# Tuning a nanobody against the RimM PRC barrel

The target was the PRC barrel domain of ribosome maturation factor RimM from Campylobacter concisus, and the binder was a 124-residue nanobody.

Target sequence: KDEFFQFDIIGLKVVENGEILGIVEDIQDNFANSLLYIKTDEVLIAAGKPKNFYIPYLERFIESVNLDSGEILVKGARDI

Starting nanobody: QVQLQQSGGGLVQAGGSLRLSCAASGRTEDILVYGWFRQAPGKEREFVGGISSRSGSTTYADSVRGRFTISRDDAKATVYLQMNSLKPEDTAVYYCATKARDTDSGSNGGYRIWGQGTQVTVSS

Co-folded model of the target and the binder:
């Protein structure tokens, strides 16, 4: 319970394979799943990526959450 | 930058109510979350509840759920903590704090901007 409060996750840096993808801006519940709303990192936006994207809060996409370092490590997010 | 100014608080009898205010100024469009925390003497600071700026979703610590309500007035950039059915164990200094979209400070996702604190004392 209260583990990974949605408010603990908002503001975390989203990282995949050492690359910063963006920052969690909000969490939205959609049916049975929570979706992370990500503000895309400015470097990626400059390279033509969308300004925002969603990552489902599911084990297949979420590798780990580290509140001490302020990071959430994801996988498979670049292919979405 | 964001600044937070708190108001409200004071002495109240058990069972009573108080409303705390937290007014934000500066780059308020960068605020992601408003959080309420409290710290009783000799204890560590604890999370009370929070509200998302984007969606308005709220969450509360189990110890206050059903008694405390967080609301906001977007026009004033102000959040409120309505505290009902107050108990002596709610006595603490209450703080509002924000997480903001600000890369200048090397953010690690924490609450970086804090209000000055408001004393709430609940007598039995």
């Amino acid at each position: 319970k209260d583990e990974f409060f949605q408010f603990d996750i908002i503001g975390l840096k989203v990282v995949e394979n050492g690359e910063i993808l963006g920052i969690v801006e909000d969490i939205q519940d959609n049916f049975a799943n929570s979706l992370l709303y990500i503000k895309t990192d400015e470097v990626l936006i400059a390279a033509g990526k969308p300004k925002n994207f969603y990552i489902p809060y599911l084990e297949r996409f979420i590798e780990s959450v580290n509140l001490d370092s302020g990071e959430i490590l994801v996988k498979g997010a670049r292919d979405i | 930058q964001v600044q937070l100014q708190q108001s409200g608080g004071g002495l109240v009898q058990a069972g009573g109510s108080l409303r705390l205010s937290c007014a934000a100024s500066g780059r308020t469009e960068d605020i992601l979350v408003y959080g309420w925390f409290r710290q009783a003497p000799g204890k560590e600071r604890e999370f009370v509840g929070g509200i998302s700026s984007r969606s308005g979703s709220t969450t509360y610590a189990d110890s206050v759920r059903g008694r405390f309500t967080i609301s906001r007035d977007d026009a004033k950039a102000t959040v409120y903590l309505q505290m009902n059915s107050l108990k002596p164990e709610d006595t603490a200094v209450y703080y509002c704090a924000t997480k903001a979209r600000d890369t200048d400070s090397g953010s690690n996702g924490g609450y970086r901007i804090w209000g000055q604190g408001t004393q709430v004392t609940v007598s039995s």

The site combined a hydrophobic patch, formed by the target's helical Phe7 and loop residue Ile10, with an acidic strand carrying Glu25 and Asp26. The nanobody's first binding loop, CDR1, covered the patch, while CDR2 reached target Asp26 and CDR3 reached target Glu25.

All structures and binding effects here were computed predictions, not measurements. A script chose the mutations, applying each set to the best design so far, called the parent sequence. Mutations were always in the binder, and numbering is sequential along each chain rather than by an antibody scheme.

## 1. Thr59→Leu and Gly110→Val

Thr59 in CDR2 rested on target Phe7, while Gly110 in CDR3 had no lasting contact. Following these mutations, the binder was predicted to bind more tightly, and the mutant became the parent sequence.

Leu59 reached target Glu3 and Phe4 as well as Phe7. Its larger hydrophobic surface may have helped in this pose, although Val110, still without a steady partner, could have contributed by restraining its loop.

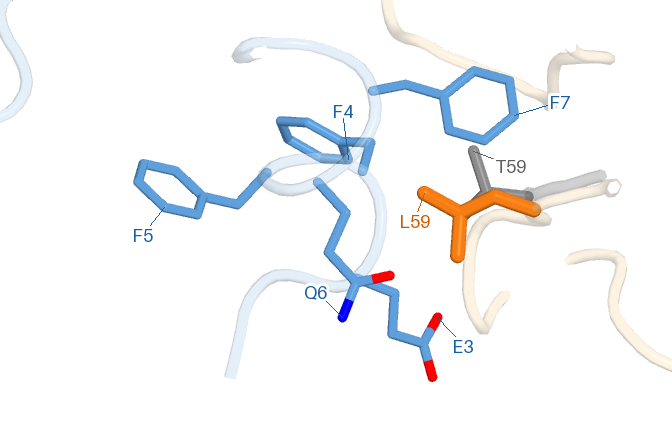
Thr59→Leu, with the old side chain gray, the new one orange, and target residues Glu3 through Phe7 blue. In every panel, a dashed line is a polar contact in that particular model; only those that persist from model to model count as bonds in the text.

## 2. Leu32→Phe and Gly50→Leu

Leu32 in CDR1 lay against target Ile10 and Glu25, and Gly50 in CDR2 grazed target Phe7. The modelled binder now bound far less readily, so the parent stayed.

No reliable pose emerged. Both mutations added bulk beside the hydrophobic patch, making crowding a plausible cause.

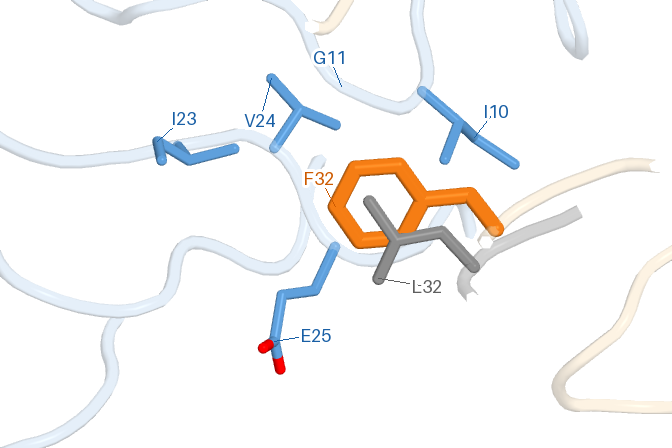
Leu32→Phe beside target Ile10, Ile23 and Glu25.

## 3. Arg54→Thr, Arg101→Pro and Asn108→Ile

Arg54 in CDR2 formed a salt bridge with target Asp26 and leaned on target Tyr37. In CDR3, Arg101 paired with target Glu25 and Asn108 touched target Gly70. This mutant was predicted to bind far more weakly than the parent.

Its placement was uncertain. It had lost positive charges facing the acidic strand, and proline may also have distorted CDR3.

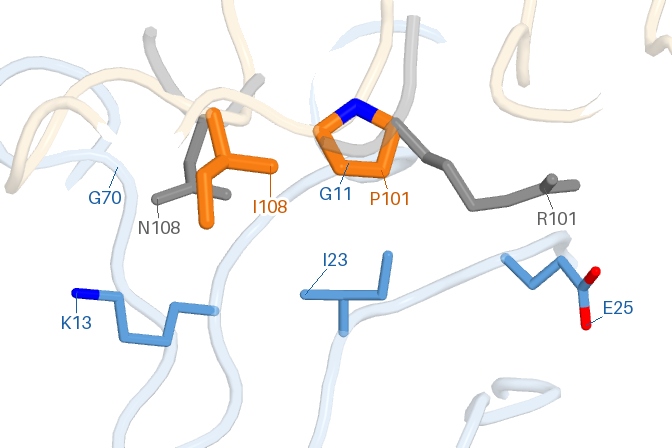
Asn108→Ile and Arg101→Pro near target Ile23, Glu25 and Gly70.

## 4. Ser55→Thr, Leu59→Thr and Gly109→Ser

Ser55 in CDR2 hydrogen-bonded to target Asp26 through both backbone and side chain. Leu59 covered target Glu3, Phe4 and Phe7, and Gly109 in CDR3 shared a backbone hydrogen bond with target Gly11. For this mutant, the computed strength of binding shrank.

Thr55 kept only its side-chain bond, Thr59 touched only target Phe7, and Ser109 traded its bond for packing against target Gly11 and Leu12. A looser hold on target Asp26 was one possible cause.

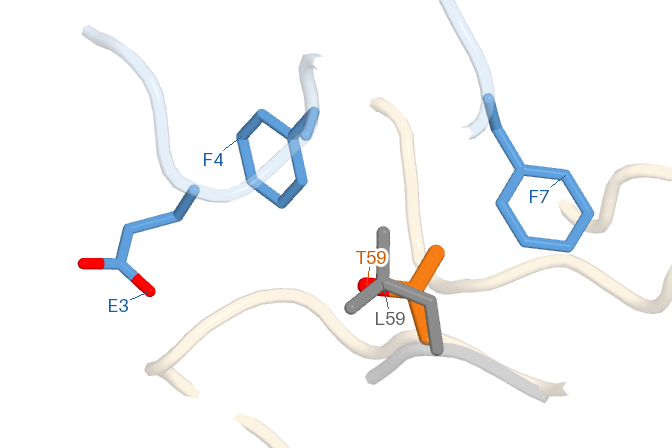
Leu59→Thr beside target Glu3, Phe4 and Phe7.

## 5. Leu32→Glu, Ile51→Tyr and Arg54→Val

Leu32 contacted target Ile10 and Glu25, Ile51 in CDR2 brushed target Phe7, and Arg54 engaged target Asp26 and Tyr37. With these mutations in place, the binder was expected to bind much worse.

It could not be placed with confidence. Adding an acid and removing a base probably suited the acidic strand poorly, and tyrosine may have been too bulky.

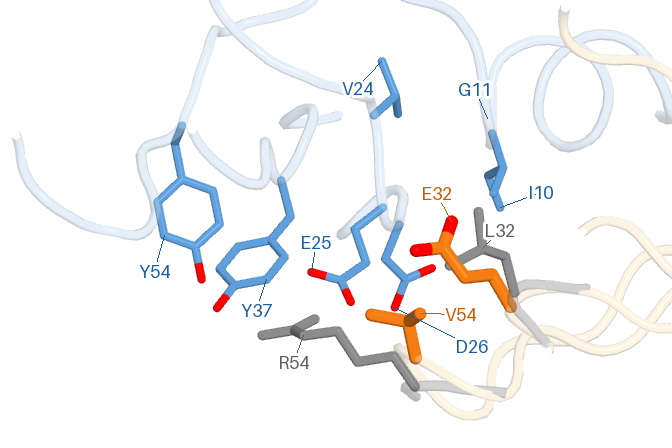
Arg54→Val and Leu32→Glu, laid onto the parent's pose, near target Ile10, Glu25, Asp26 and Tyr37.

## 6. Ile51→Leu, Ser52→His and Tyr111→Phe

Ser52 in CDR2 hydrogen-bonded to target Asp26, while Ile51 and CDR3's Tyr111 only skimmed target Phe7. The prediction was greatly weakened binding relative to the parent.

There was no dependable pose to inspect. Histidine's ring may not have fitted where the small serine hydroxyl met the acid, though its effect was not isolated.

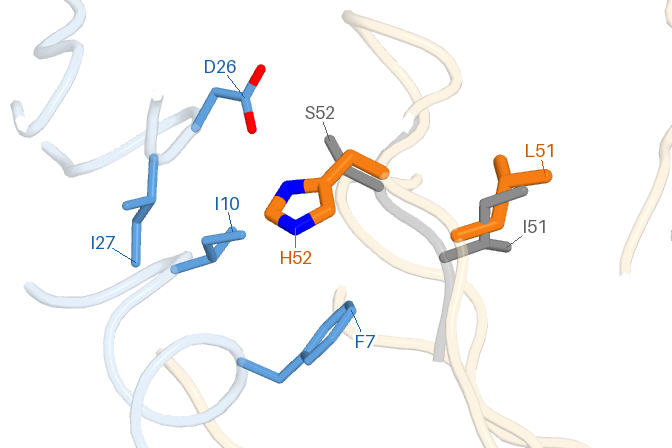
Ser52→His and Ile51→Leu near target Phe7, Ile10 and Asp26.

## 7. Leu59→Thr, Ser107→Arg and Asn108→Ser

Leu59 lay across target Glu3, Phe4 and Phe7. In CDR3, Ser107 had no steady partner and Asn108 met target Gly70. Following these mutations, the binder was predicted to bind about as tightly as the parent, which was retained.

Thr59 lost target Phe4, Arg107 grazed target Asp68, and Ser108 added a hydrogen bond to the backbone of target Gly11. Either gains offset losses or leucine at 59 mattered little.

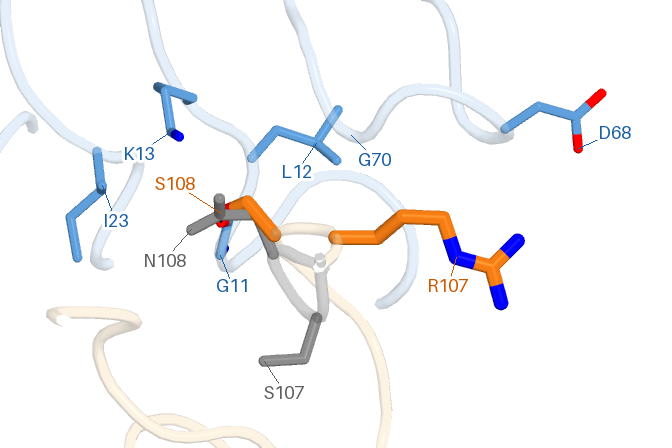
Asn108→Ser and Ser107→Arg near target Gly11, Asp68 and Gly70.

## 8. Ile51→Val, Ser55→Gly and Gly109→Pro

Ile51 lightly touched target Phe7, Ser55 bonded to target Asp26, and Gly109 bonded to target Gly11. The modelled binder now bound less readily.

Val51 kept its light touch, but Gly55 retained only the backbone bond, and Pro109, lacking an amide hydrogen, merely rested on target Gly11. These losses apparently outweighed a new bond from binder Asn108 to the backbone of target Leu67.

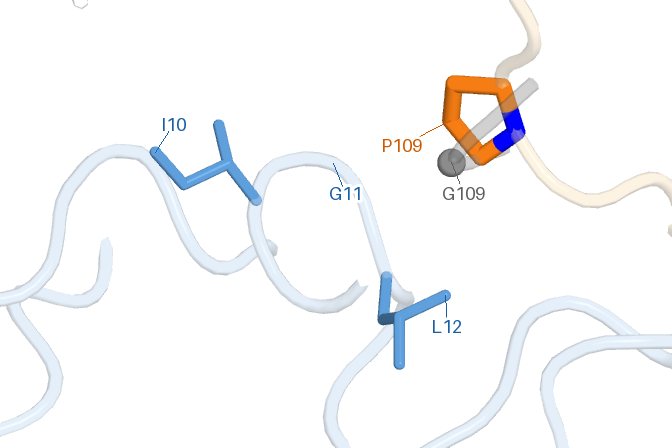
Gly109→Pro beside target Ile10, Gly11 and Leu12.

## 9. Ser57→Glu and Gly109→Ser

Ser57 in CDR2 brushed target Phe7, and Gly109 made its backbone bond to target Gly11. This mutant was predicted to bind about as strongly as the parent and was not carried forward.

Glu57 remained peripheral. Ser109 lost the bond but settled against target Gly11 and Leu12, while binder Asn108 gained contact with target Gly11 and Ile23. The bond therefore seemed replaceable, pointing toward Ser55 as the costlier loss in mutants 4 and 8.

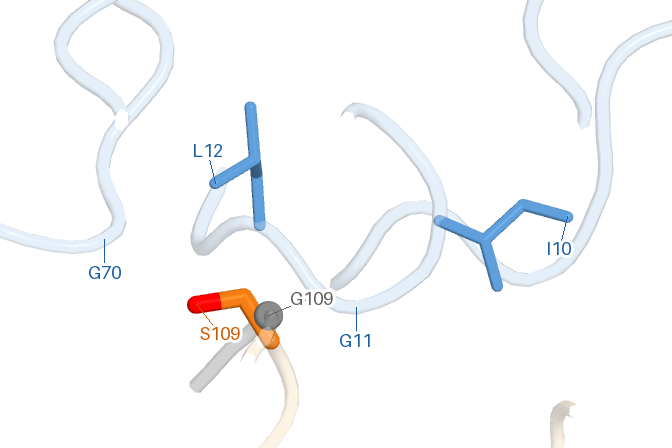
Gly109→Ser near target Gly11, Leu12 and Gly70.

## 10. Leu59→Thr, Arg101→Phe and Gly109→Ser

Leu59 touched target Glu3, Phe4 and Phe7, Arg101 paired with target Glu25, and Gly109 bonded to target Gly11. For this mutant, the predicted strength of binding shrank sharply.

No convincing pose was found. The mutations at 59 and 109 had appeared together in mutant 4 with milder consequences, so suspicion fell on replacing Arg101's charge with an aromatic ring.

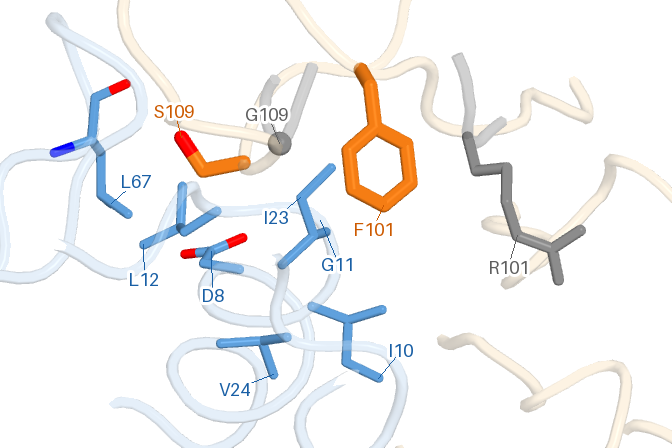
Arg101→Phe and Gly109→Ser, laid onto the parent's pose, near target Ile10, Gly11 and Ile23.

## 11. Arg54→Lys, Lys99→Glu and Tyr111→Asn

Arg54 met target Asp26 and Tyr37, and Tyr111 skimmed target Phe7. Lys99 in CDR3 hydrogen-bonded to the backbone of target Phe7, Asp8 and Ile10. With these mutations in place, the binder was expected to bind far worse.

The pose was unresolved. Lys99→Glu was the likeliest culprit, since lysine can donate hydrogen bonds to backbone carbonyls at a helix end, whereas glutamate would repel them.

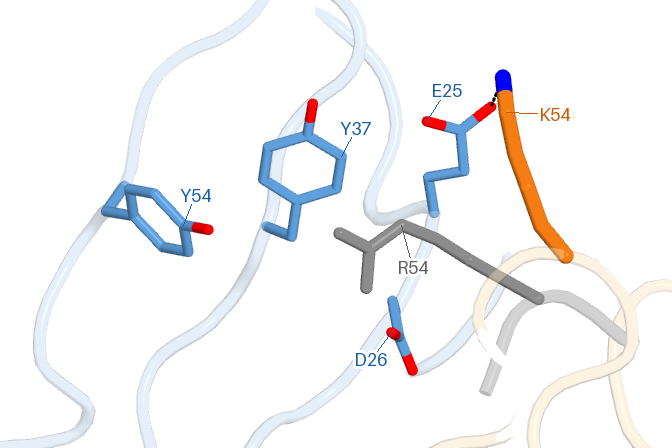
Arg54→Lys beside target Glu25, Asp26 and Tyr37.

## 12. Leu32→Phe and Ser55→Asn

Leu32 sat against target Ile10 and Glu25, and Ser55 held target Asp26. Computed binding was much weakened relative to the parent.

No trustworthy contacts were available to explain this. Phe32 had also featured in mutant 2, and other Ser55 replacements had accompanied declines, so either larger side chain might have fitted badly.

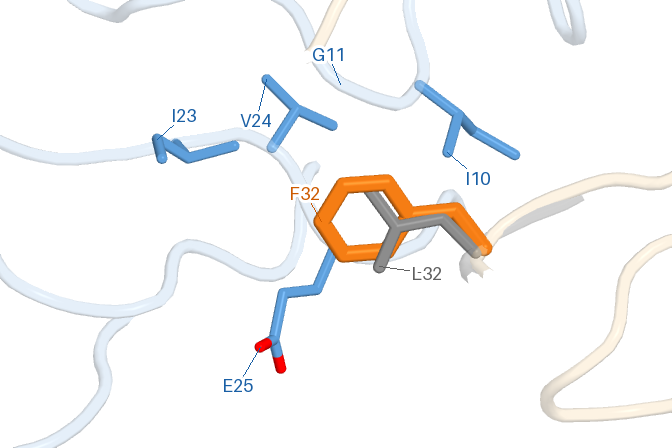
Leu32→Phe near target Ile10, Gly11 and Glu25.

## 13. Ser52→Ala, Arg54→Gly and Arg101→Gly

Ser52 and Arg54 both engaged target Asp26, and Arg101 paired with target Glu25. Following these mutations, the binder was predicted to bind less tightly.

The hydrogen bond and salt bridges gave way to glancing contacts, yet a pose survived, with binder Thr103 against target Ile23 and binder Asn108 bonded to target Gly11. Losing the arginines thus seemed insufficient to explain the earlier collapses, where the replacements or accompanying mutations probably mattered too.

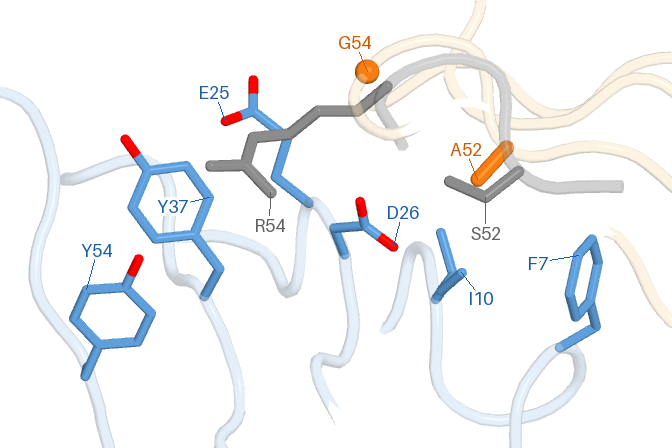
Arg54→Gly and Ser52→Ala near target Phe7, Asp26 and Tyr37.

## 14. Leu32→Arg, Val33→Met and Tyr111→Met

Leu32 contacted target Ile10 and Glu25, its CDR1 neighbor Val33 nestled against target Phe7 and Ile10, and Tyr111 grazed target Phe7. The modelled binder now bound far less readily.

It had no reliable placement. Although arginine might have complemented target Glu25, longer side chains at 32 and 33 may have overfilled the space above the hydrophobic patch.

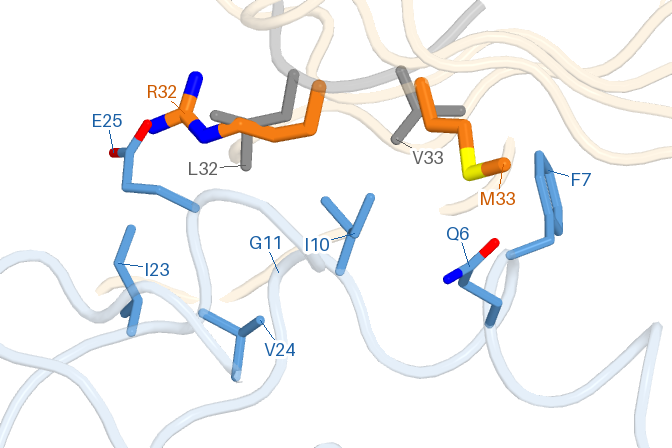
Leu32→Arg and Val33→Met near target Phe7, Ile10 and Glu25.

## 15. Tyr34→Met, Leu59→Thr and Gly109→Val

Tyr34 in CDR1 had no steady contact, Leu59 covered target Glu3, Phe4 and Phe7, and Gly109 bonded to target Gly11. This mutant was predicted to bind far more strongly and became the parent sequence.

The pose shifted. Met34 just reached target Phe7, Thr59 rested on target Gln6, and Val109 had no lasting partner. Binder framework residue Phe37 now met target Phe7, and the backbones of binder Ile51 and Ser57 hydrogen-bonded to target Gln6. In exchange, binder Leu32 loosened from target Ile10, binder Phe47 left target Phe4, and binder Arg65 lost its salt bridge to target Glu3.

The gain probably came from this reseating more than from the new side chains' own contacts, and no single mutation could be credited.

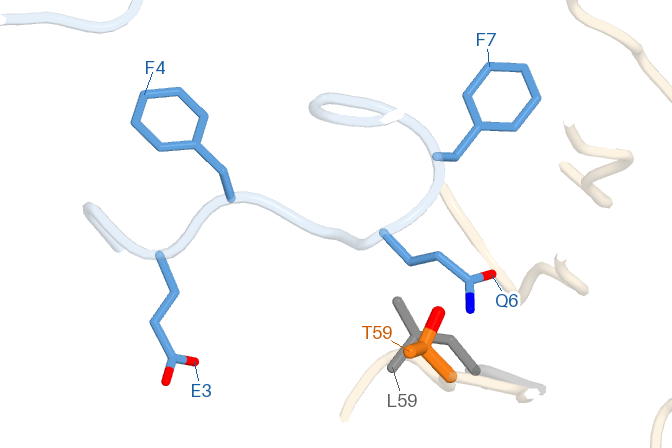
Leu59→Thr beside target Glu3, Phe4, Gln6 and Phe7.

## 16. Leu32→Lys, Ser52→Thr and Ser55→Asn

In the new parent, Leu32 only brushed target Ile10, Gly11 and Glu25, while both serines still bonded to target Asp26. For this mutant, the computed strength of binding shrank greatly.

Its pose was uncertain. Threonine and asparagine can both form hydrogen bonds, so their extra bulk around target Asp26 may have been the problem, though Lys32 could also have contributed.

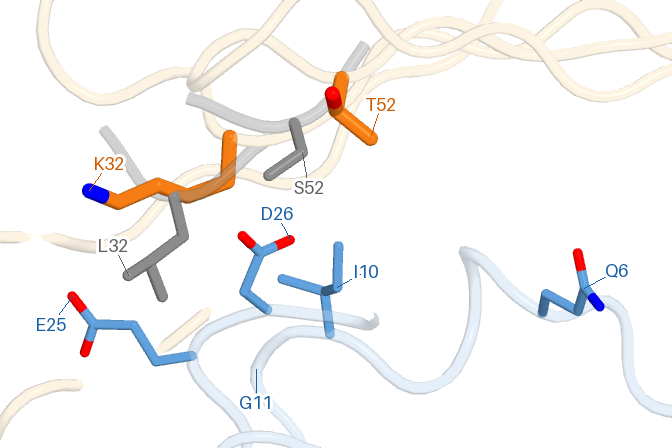
Ser52→Thr and Leu32→Lys near target Ile10, Glu25 and Asp26.

## What this target wants from a binder

Mutant 15 was the best design, predicted to bind far better than the start, with moderate confidence in its interface. It carried Tyr34→Met, Gly109→Val and Gly110→Val, position 59 having returned to threonine.

Final nanobody: QVQLQQSGGGLVQAGGSLRLSCAASGRTEDILVMGWFRQAPGKEREFVGGISSRSGSTTYADSVRGRFTISRDDAKATVYLQMNSLKPEDTAVYYCATKARDTDSGSNVVYRIWGQGTQVTVSS

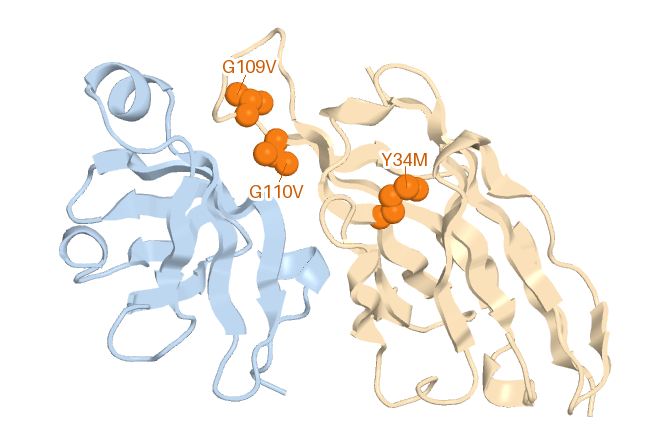
The final complex, with the target pale blue, the binder pale orange, and side chains that differ from the start as orange spheres.

The predictions favored a hydrophobic surround for target Phe7, supplied by binder Val33, Phe37 and Ala97, with Lys99 donating hydrogen bonds to the nearby target backbone. Along the acidic strand, they favored small hydroxyl side chains and positive charges: binder Ser52, Ser55 and Arg54 for target Asp26, and binder Arg101 for target Glu25.

In the favored pose, target Gln6 met binder Thr59 and the CDR2 backbone. Binder Phe47 lay against target Phe5, binder Val110 covered target Gly11 and Ile23, and binder Asn108 hydrogen-bonded to target Asp41.

The predictions disfavored mutants with bulkier or charged residues at binder positions 32 and 33, replacements for Ser52 or Ser55, or changes to Arg54, Lys99 or Arg101. Because mutations always came in groups, these preferences remained inferences. Both predicted gains left those residues intact and changed the positions around them.